# Editing a nanobody against an NlpC/P60 family protein

Target, an NlpC/P60 family protein from Oceanithermus sp.: LTPEAFFARALAPLGRPYGWGGLTPEGPGLDCSRFVQDVFKVFGYRLPRDASAQCAATRAAIAFDAGEPHEARARKLAELDAGPALLCMPGHVMLYLGSVDGDHHAVHAFWAYKRQENGGEVTVPVRRVVVTSLDLGRGTDAGSLLERLTSVNLL

Starting nanobody, numbered sequentially: QVQLQESGGGLEQAGDSLRLSCAASGLTYSSGMMGWFRQAPGKEREFVAYILSGFGITYYTNSVKGRFTISRDNAKNTVYLQMNSLKPEDTAVYYCARSDVLVLSDEEEDFDYWGQGTQVTVSS

Computed backbone of the complex, before any changes:
Amino acid sequence: LTPEAFFARALAPLGRPYGWGGLTPEGPGLDCSRFVQDVFKVFGYRLPRDASAQCAATRAAIAFDAGEPHEARARKLAELDAGPALLCMPGHVMLYLGSVDGDHHAVHAFWAYKRQENGGEVTVPVRRVVVTSLDLGRGTDAGSLLERLTSVNLL
Amino acid sequence: QVQLQESGGGLEQAGDSLRLSCAASGLTYSSGMMGWFRQAPGKEREFVAYILSGFGITYYTNSVKGRFTISRDNAKNTVYLQMNSLKPEDTAVYYCARSDVLVLSDEEEDFDYWGQGTQVTVSS
Repeated sequence: LTPEAFFARALAPLGRPYGWGGLTPEGPGLDCSRFVQDVFKVFGYRLPRDASAQCAATRAAIAFDAGEPHEARARKLAELDAGPALLCMPGHVMLYLGSVDGDHHAVHAFWAYKRQENGGEVTVPVRRVVVTSLDLGRGTDAGSLLERLTSVNLL
Repeated sequence: QVQLQESGGGLEQAGDSLRLSCAASGLTYSSGMMGWFRQAPGKEREFVAYILSGFGITYYTNSVKGRFTISRDNAKNTVYLQMNSLKPEDTAVYYCARSDVLVLSDEEEDFDYWGQGTQVTVSS
């Protein structure tokens, strides 16, 4: 498993629709854990179907305290030097893509995020496989994707 | 409160060059997809180019490949469109656009923020 092979396979489904339970009205789709499962199946890994089970079945290389601030989390993640990693949070799982220009990125089948907009927060639908910065959502009540992580897990 | 402000438009002769700028303000984070669209008189707005911040990936519509270059100032939230070998069919209002997520898309509904546009006019 090389970085190039992992990157190529993880990014192949960019733009594919999110399907709750892995289905869409047009046929098969991807939810967060099905996406992860499908990527690693190519490399011979057999991960469980559900996000919580995937995170329970892999080794937490980094565990975050709930109050750990964004920058401390970013520093811990920057020191990770192992292979492909899962980014685990309640109800969601993502694939870590590494840091580019000091900004951490993930690829995931993603439902929606929140951002600040004139006088309040709005929910922005995504509903497909995308790449995001882990800074996404910073400054909102829910916090950034990085602030929402419980752990970073290795296979 | 993300705001995009285009500048650099103007009147040019065919064969000339022009550089458009798009300054982004109010960003919580710098990563994202930045792009240019254009709307010619009487036509629907069409995709021109995008750049994925941090990844160096660019993509162009066929009619501008080899003539236009999209780039980003790493120290600023500013995106440029260098337009060389201008043709009269490049006449349009040019719009800067941004998406906070990277989906590798040339569809305008995938961009969340839009500038007000800058006019480029190319005479024959």

All structures and binding outcomes here are a model's predictions, not measurements.

## Step 1

Do Y to N at position 29 and F to Y at position 55 give the target a stronger partner?

Prediction: No, a weaker one. Originally, Y29 in CDR1 rests against target D135 and L136, and F55 in CDR2 against target V100, H105 and V131. The variant cannot be placed reliably, so contacts cannot explain the decline. The starting design remains the running best.

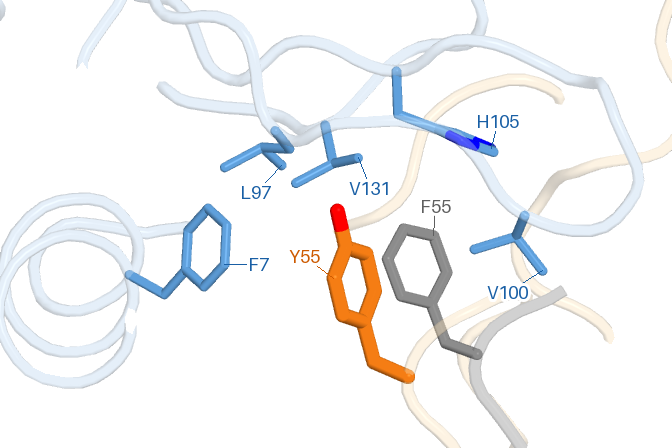
F to Y at position 55 near target V100, H105 and V131, with the old side chain gray, the new orange and the target blue. The close-ups each come from a single predicted structure, whose polar contacts are dashed; the text follows the consensus of the predictions, so the two can differ.

## Step 2

Assume Y to F at position 29 and L to F at position 52 are introduced. Does binding drop?

Prediction: No, it rises. F29 keeps target D135 and L136 and adds S133. In CDR2, F52 reaches target V131, whereas leucine had no steady partner. The added packing may outweigh a lost hydrogen bond between binder D100 and target Y113. Both edits carry forward.

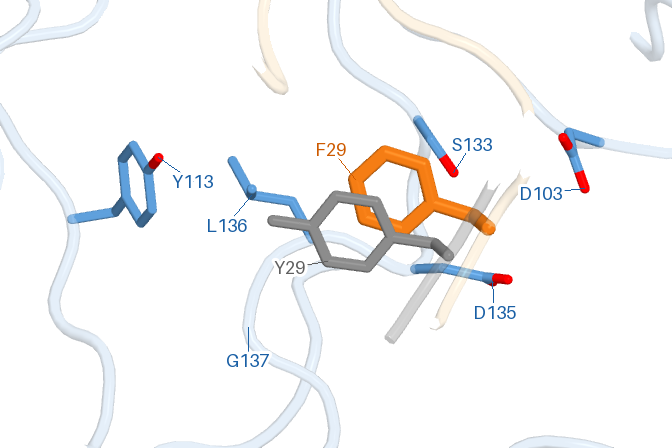
Y to F at position 29 near target S133, D135 and L136.

## Step 3

How would you describe the impact of L to I at position 102 and S to Y at position 105?

Prediction: Negative, most likely. In CDR3, I102 preserves leucine's packing and backbone hydrogen bond with target V131. Y105, replacing an unengaged serine, bonds to target G15's backbone, and binder D100 gains a salt bridge to target R115. However, binder F29 loses all three partners, perhaps the greater cost. Neither edit stays.

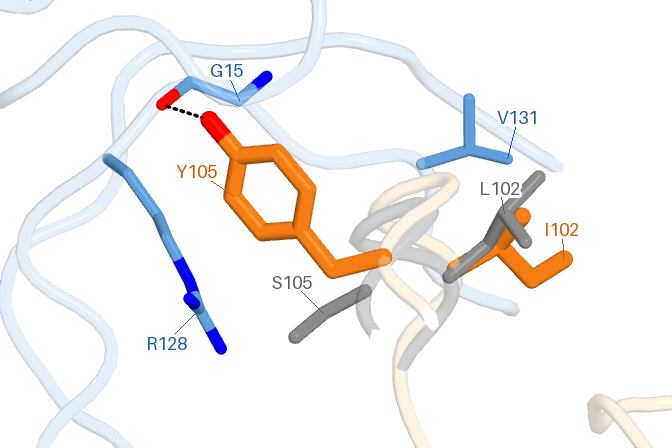
L to I at position 102 and S to Y at position 105, with target G15 and V131.

## Step 4

Is a variant with F to Y at position 55 and V to D at position 103 worse at binding than the running best?

Prediction: No, they're comparable. Y55 gains a hydrogen bond to target H105 but gives up L97 and V131. In CDR3, the new aspartate loses valine's contact with target V130 and forms a salt bridge with R128. Polar gains seem to offset lost packing. The running best stands.

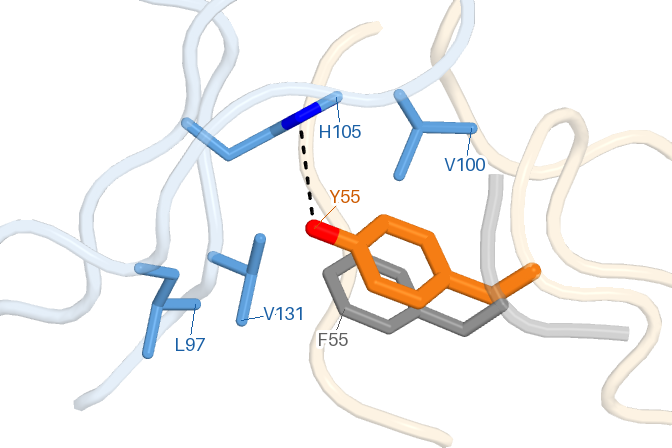
F to Y at position 55 near target L97, V100, H105 and V131.

## Step 5

What verdict would you give S to Y at position 53 with L to M at position 102?

Prediction: Very favourable; binding goes up sharply. In CDR2, serine only grazed target D101, whereas Y53 lies against target V100, D103 and H105 and hydrogen bonds to D103. M102 retains both interactions with target V131. Binder V101 adds target Y113 and L136, while binder F52 leaves V131. Tyrosine's ring and hydroxyl plausibly suit this mixed nonpolar and polar patch, though neither edit is tested alone. Both carry forward.

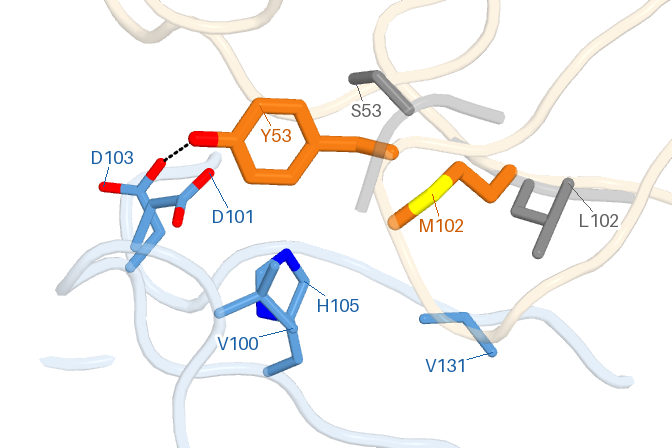
S to Y at position 53 and L to M at position 102, with target V100, D103, H105 and V131.

## Step 6

Give me a call on V to L at position 103 with L to Y at position 104: keep, cut, or indifferent?

Prediction: Keep; binding improves. L103 holds target V130 and exchanges R128 for G15. Y104 keeps leucine's contact with target L14 and adds a hydrogen bond to L11's backbone. Binder F52 also reaches L14, and binder D100 pairs with target R115, although binder V101 loses target Y113 and L136. Fuller coverage around L14 may explain the gain. This becomes the running best.

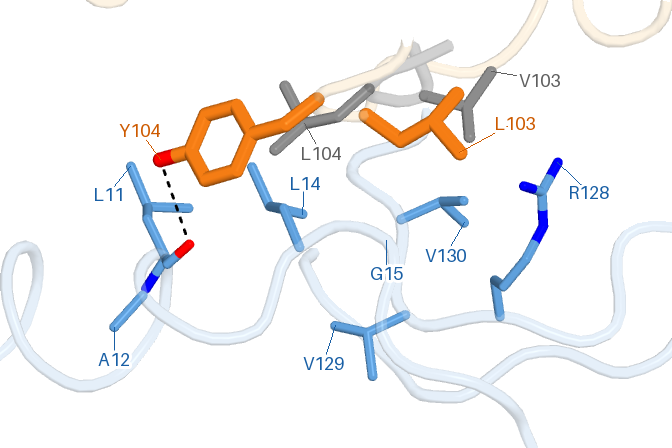
V to L at position 103 and L to Y at position 104, with target L11, L14, G15 and V130.

## Step 7

Could you check whether F to P at position 52 with D to M at position 100 makes a stronger partner?

Prediction: No, a weaker one. Proline loses the contact with target L14. Uncharged M100 in CDR3 cannot replace the salt bridge to target R115 and only brushes target Y113. Binder S31 and Y53 also switch hydrogen-bond partners. Any of these losses could matter. Both edits are discarded.

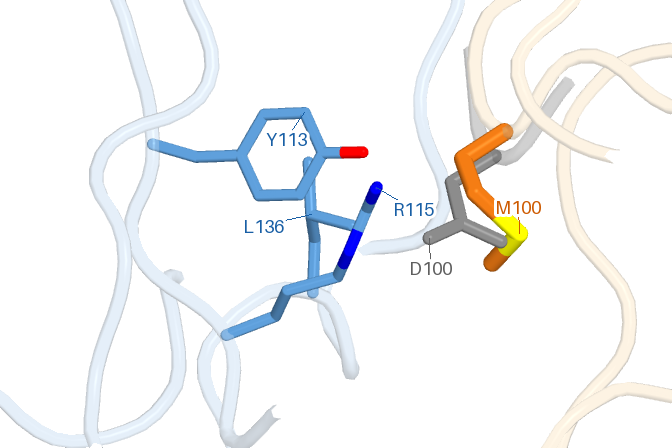
D to M at position 100 near target Y113 and R115.

## Step 8

Assume G to V at position 54 and L to W at position 103 are introduced. Does binding drop?

Prediction: Yes, it drops. V54 meets target V100 and H105, where glycine scarcely reached V100, and W103 adds target R128 to leucine's contacts. Yet binder Y53 loses target D103, and binder F55 trades target H105 for L11. The extra bulk may displace useful neighbours. Neither edit stays.

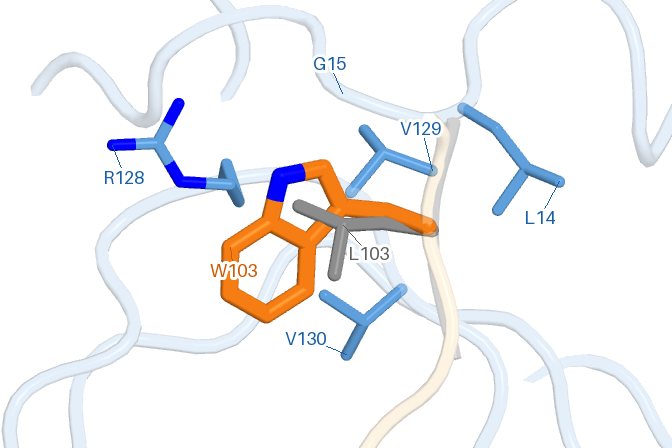
L to W at position 103 near target G15, R128 and V130.

## Step 9

How would you describe the impact of Y to W at position 53 and V to A at position 101?

Prediction: Strongly negative, most likely. Tryptophan lacks the hydroxyl of Y53, which bonds to target D103, and alanine offers less surface than the CDR3 valine lying against target V130 and T132. With no trustworthy pose, these explanations remain guesses. The running best stands.

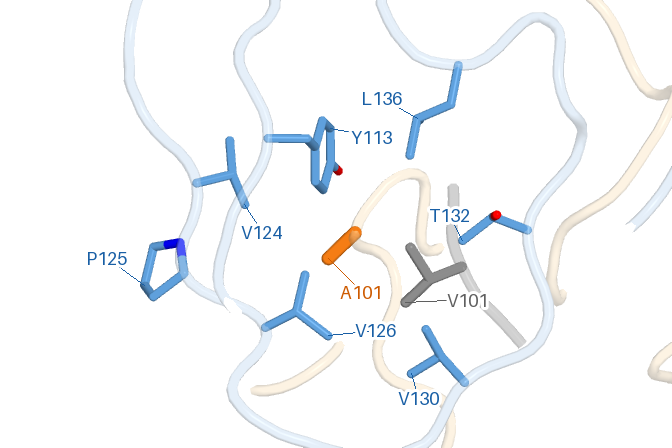
V to A at position 101 near target V130 and T132, with the variant laid onto the earlier pose.

## Step 10

Is a variant with D to E at position 100 and M to Y at position 102 worse at binding?

Prediction: Yes, far worse. E100 keeps the salt bridge to target R115 and adds a hydrogen bond to target Y113. Y102 retains target V131 and bonds to target H105, while binder Y53 loses target H105 and D103. The two tyrosines may compete for space. Both edits are discarded.

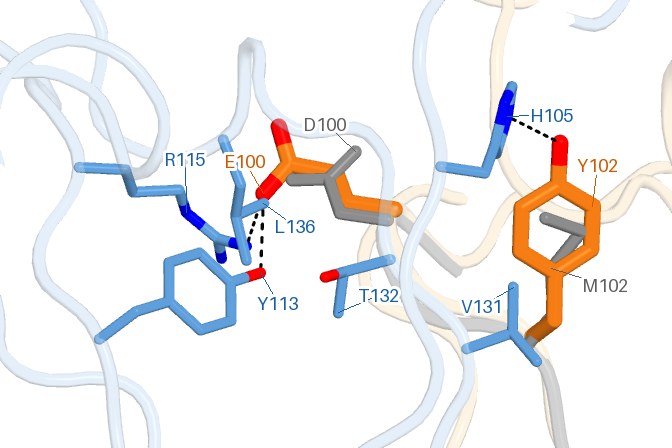
D to E at position 100 and M to Y at position 102, with target H105, Y113, R115 and V131.

## Step 11

What verdict would you give M to F at position 102 with L to V at position 103?

Prediction: Very unfavourable; binding goes down sharply. F102 keeps target V131 and adds L14, while the restored valine adds target R128. Binder F52 shifts from L14 to V131, and binder Y53 loses target V100 and H105. Again, a ring at position 102 may disturb CDR2. Neither edit stays.

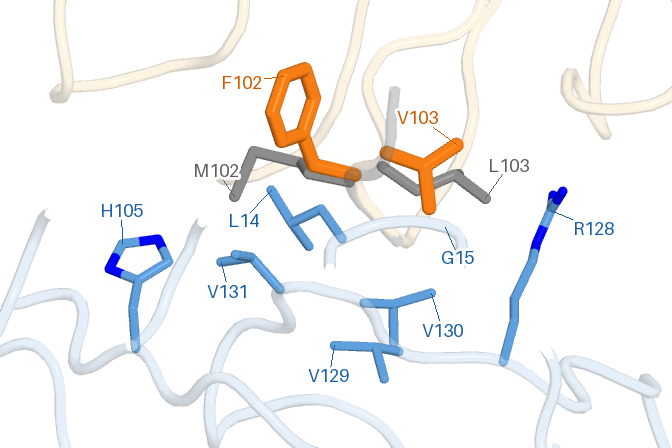
M to F at position 102 and L to V at position 103, with target L14, R128, V130 and V131.

## Step 12

Keep, cut, or indifferent: Y to E at position 53 with D to G at position 100?

Prediction: Cut; binding worsens greatly. The nanobody adopts a different pose. Of tyrosine's three partners, E53 merely skims target V100, and G100 loses the salt bridge to target R115. Removing two anchors probably undermines the original fit. The running best stands.

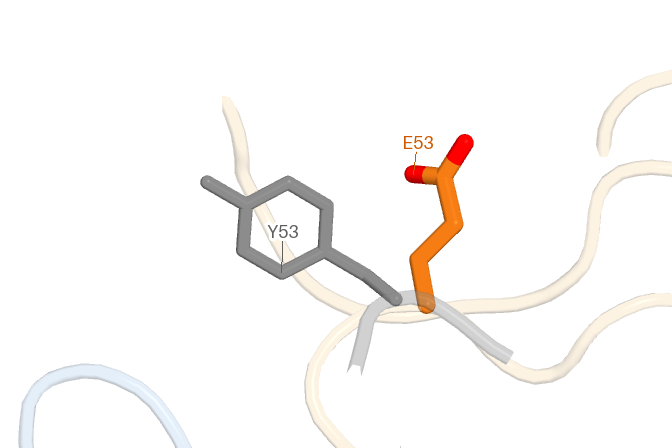
Y to E at position 53, with the old binder laid onto the new pose and no target residue close enough to draw.

## Step 13

Do Y to N at position 53 and D to R at position 110 give the target a stronger partner?

Prediction: No, a weaker one. N53 holds none of tyrosine's contacts. In CDR3, R110 bonds to target V126's backbone but replaces a salt bridge to target R128 with likely repulsion. Binder F29 and S31 lose contacts too. Both edits are discarded.

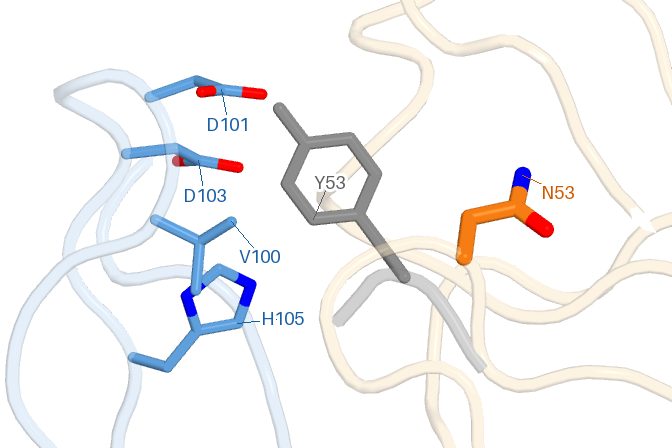
Y to N at position 53 near target V100, D103 and H105.

## Step 14

Assume V to G at position 101 and Y to R at position 113 are introduced. Does binding drop?

Prediction: Yes, steeply. The pose changes, and neither new residue engages the target steadily. Glycine has no side chain to cover target V130 and T132. Arginine loses the CDR3 tyrosine's hydrogen bond to target R115 and may repel that residue. Neither edit stays.

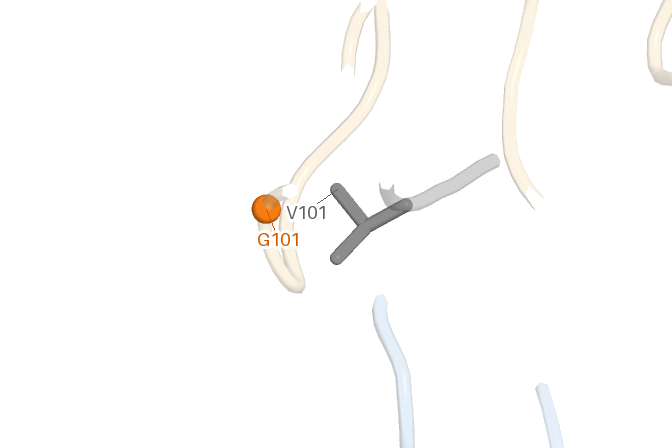
V to G at position 101, with the old binder laid onto the new pose and no target residue close enough to draw.

## Step 15

How would you describe the impact of F to L at position 29 and L to N at position 103?

Prediction: Strongly negative, most likely. L29 loses the ring's contacts with target S133, D135 and L136. Polar N103 only brushes target G15 and V130, where leucine sat snugly. Binder S31 and Y53 also lose hydrogen bonds, suggesting a broadly loosened interface. The running best stands.

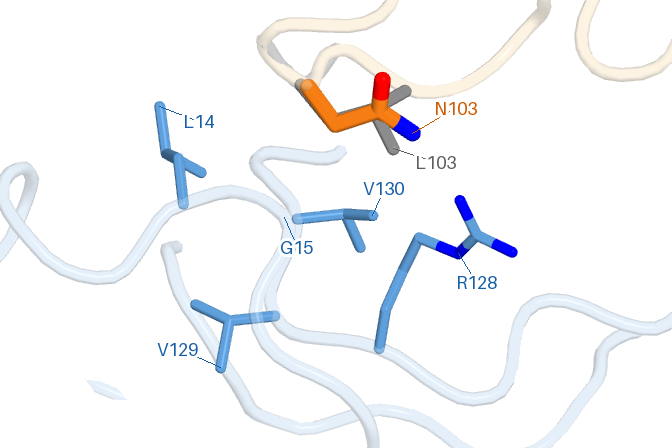
L to N at position 103 near target G15 and V130.

## What this target wants

The best design combines the edits from steps 2, 5 and 6. It has a confidently modelled interface and is predicted to bind far better than the start.

Final nanobody: QVQLQESGGGLEQAGDSLRLSCAASGLTFSSGMMGWFRQAPGKEREFVAYIFYGFGITYYTNSVKGRFTISRDNAKNTVYLQMNSLKPEDTAVYYCARSDVMLYSDEEEDFDYWGQGTQVTVSS

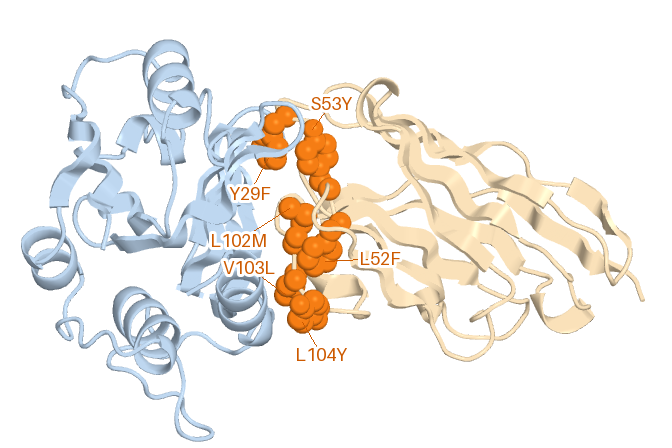
The final complex, with the target pale blue, the binder pale orange and the changed side chains as orange spheres.

Because edits come in pairs, individual preferences are inferences. In CDR1 and CDR2, the predictions favour aromatic side chains: F29 against target S133, D135 and L136, F52 against L14, F55 against the patch around V131, and especially Y53 bonded to target D103. Binder S31 adds a hydrogen bond to target H105.

In CDR3, they favour nonpolar V101, M102 and L103 along the target's V130 to T132 strand, with Y104 reaching target L11's backbone. Acidic binder D100, D110 and D112 complement target R115 and R128, and binder Y113 bonds to R115.

They disfavour replacing Y53, shrinking positions 29 or 101, putting rings at position 102, and placing positive charges beside the target's arginines. New contacts appear to help little when they displace established ones.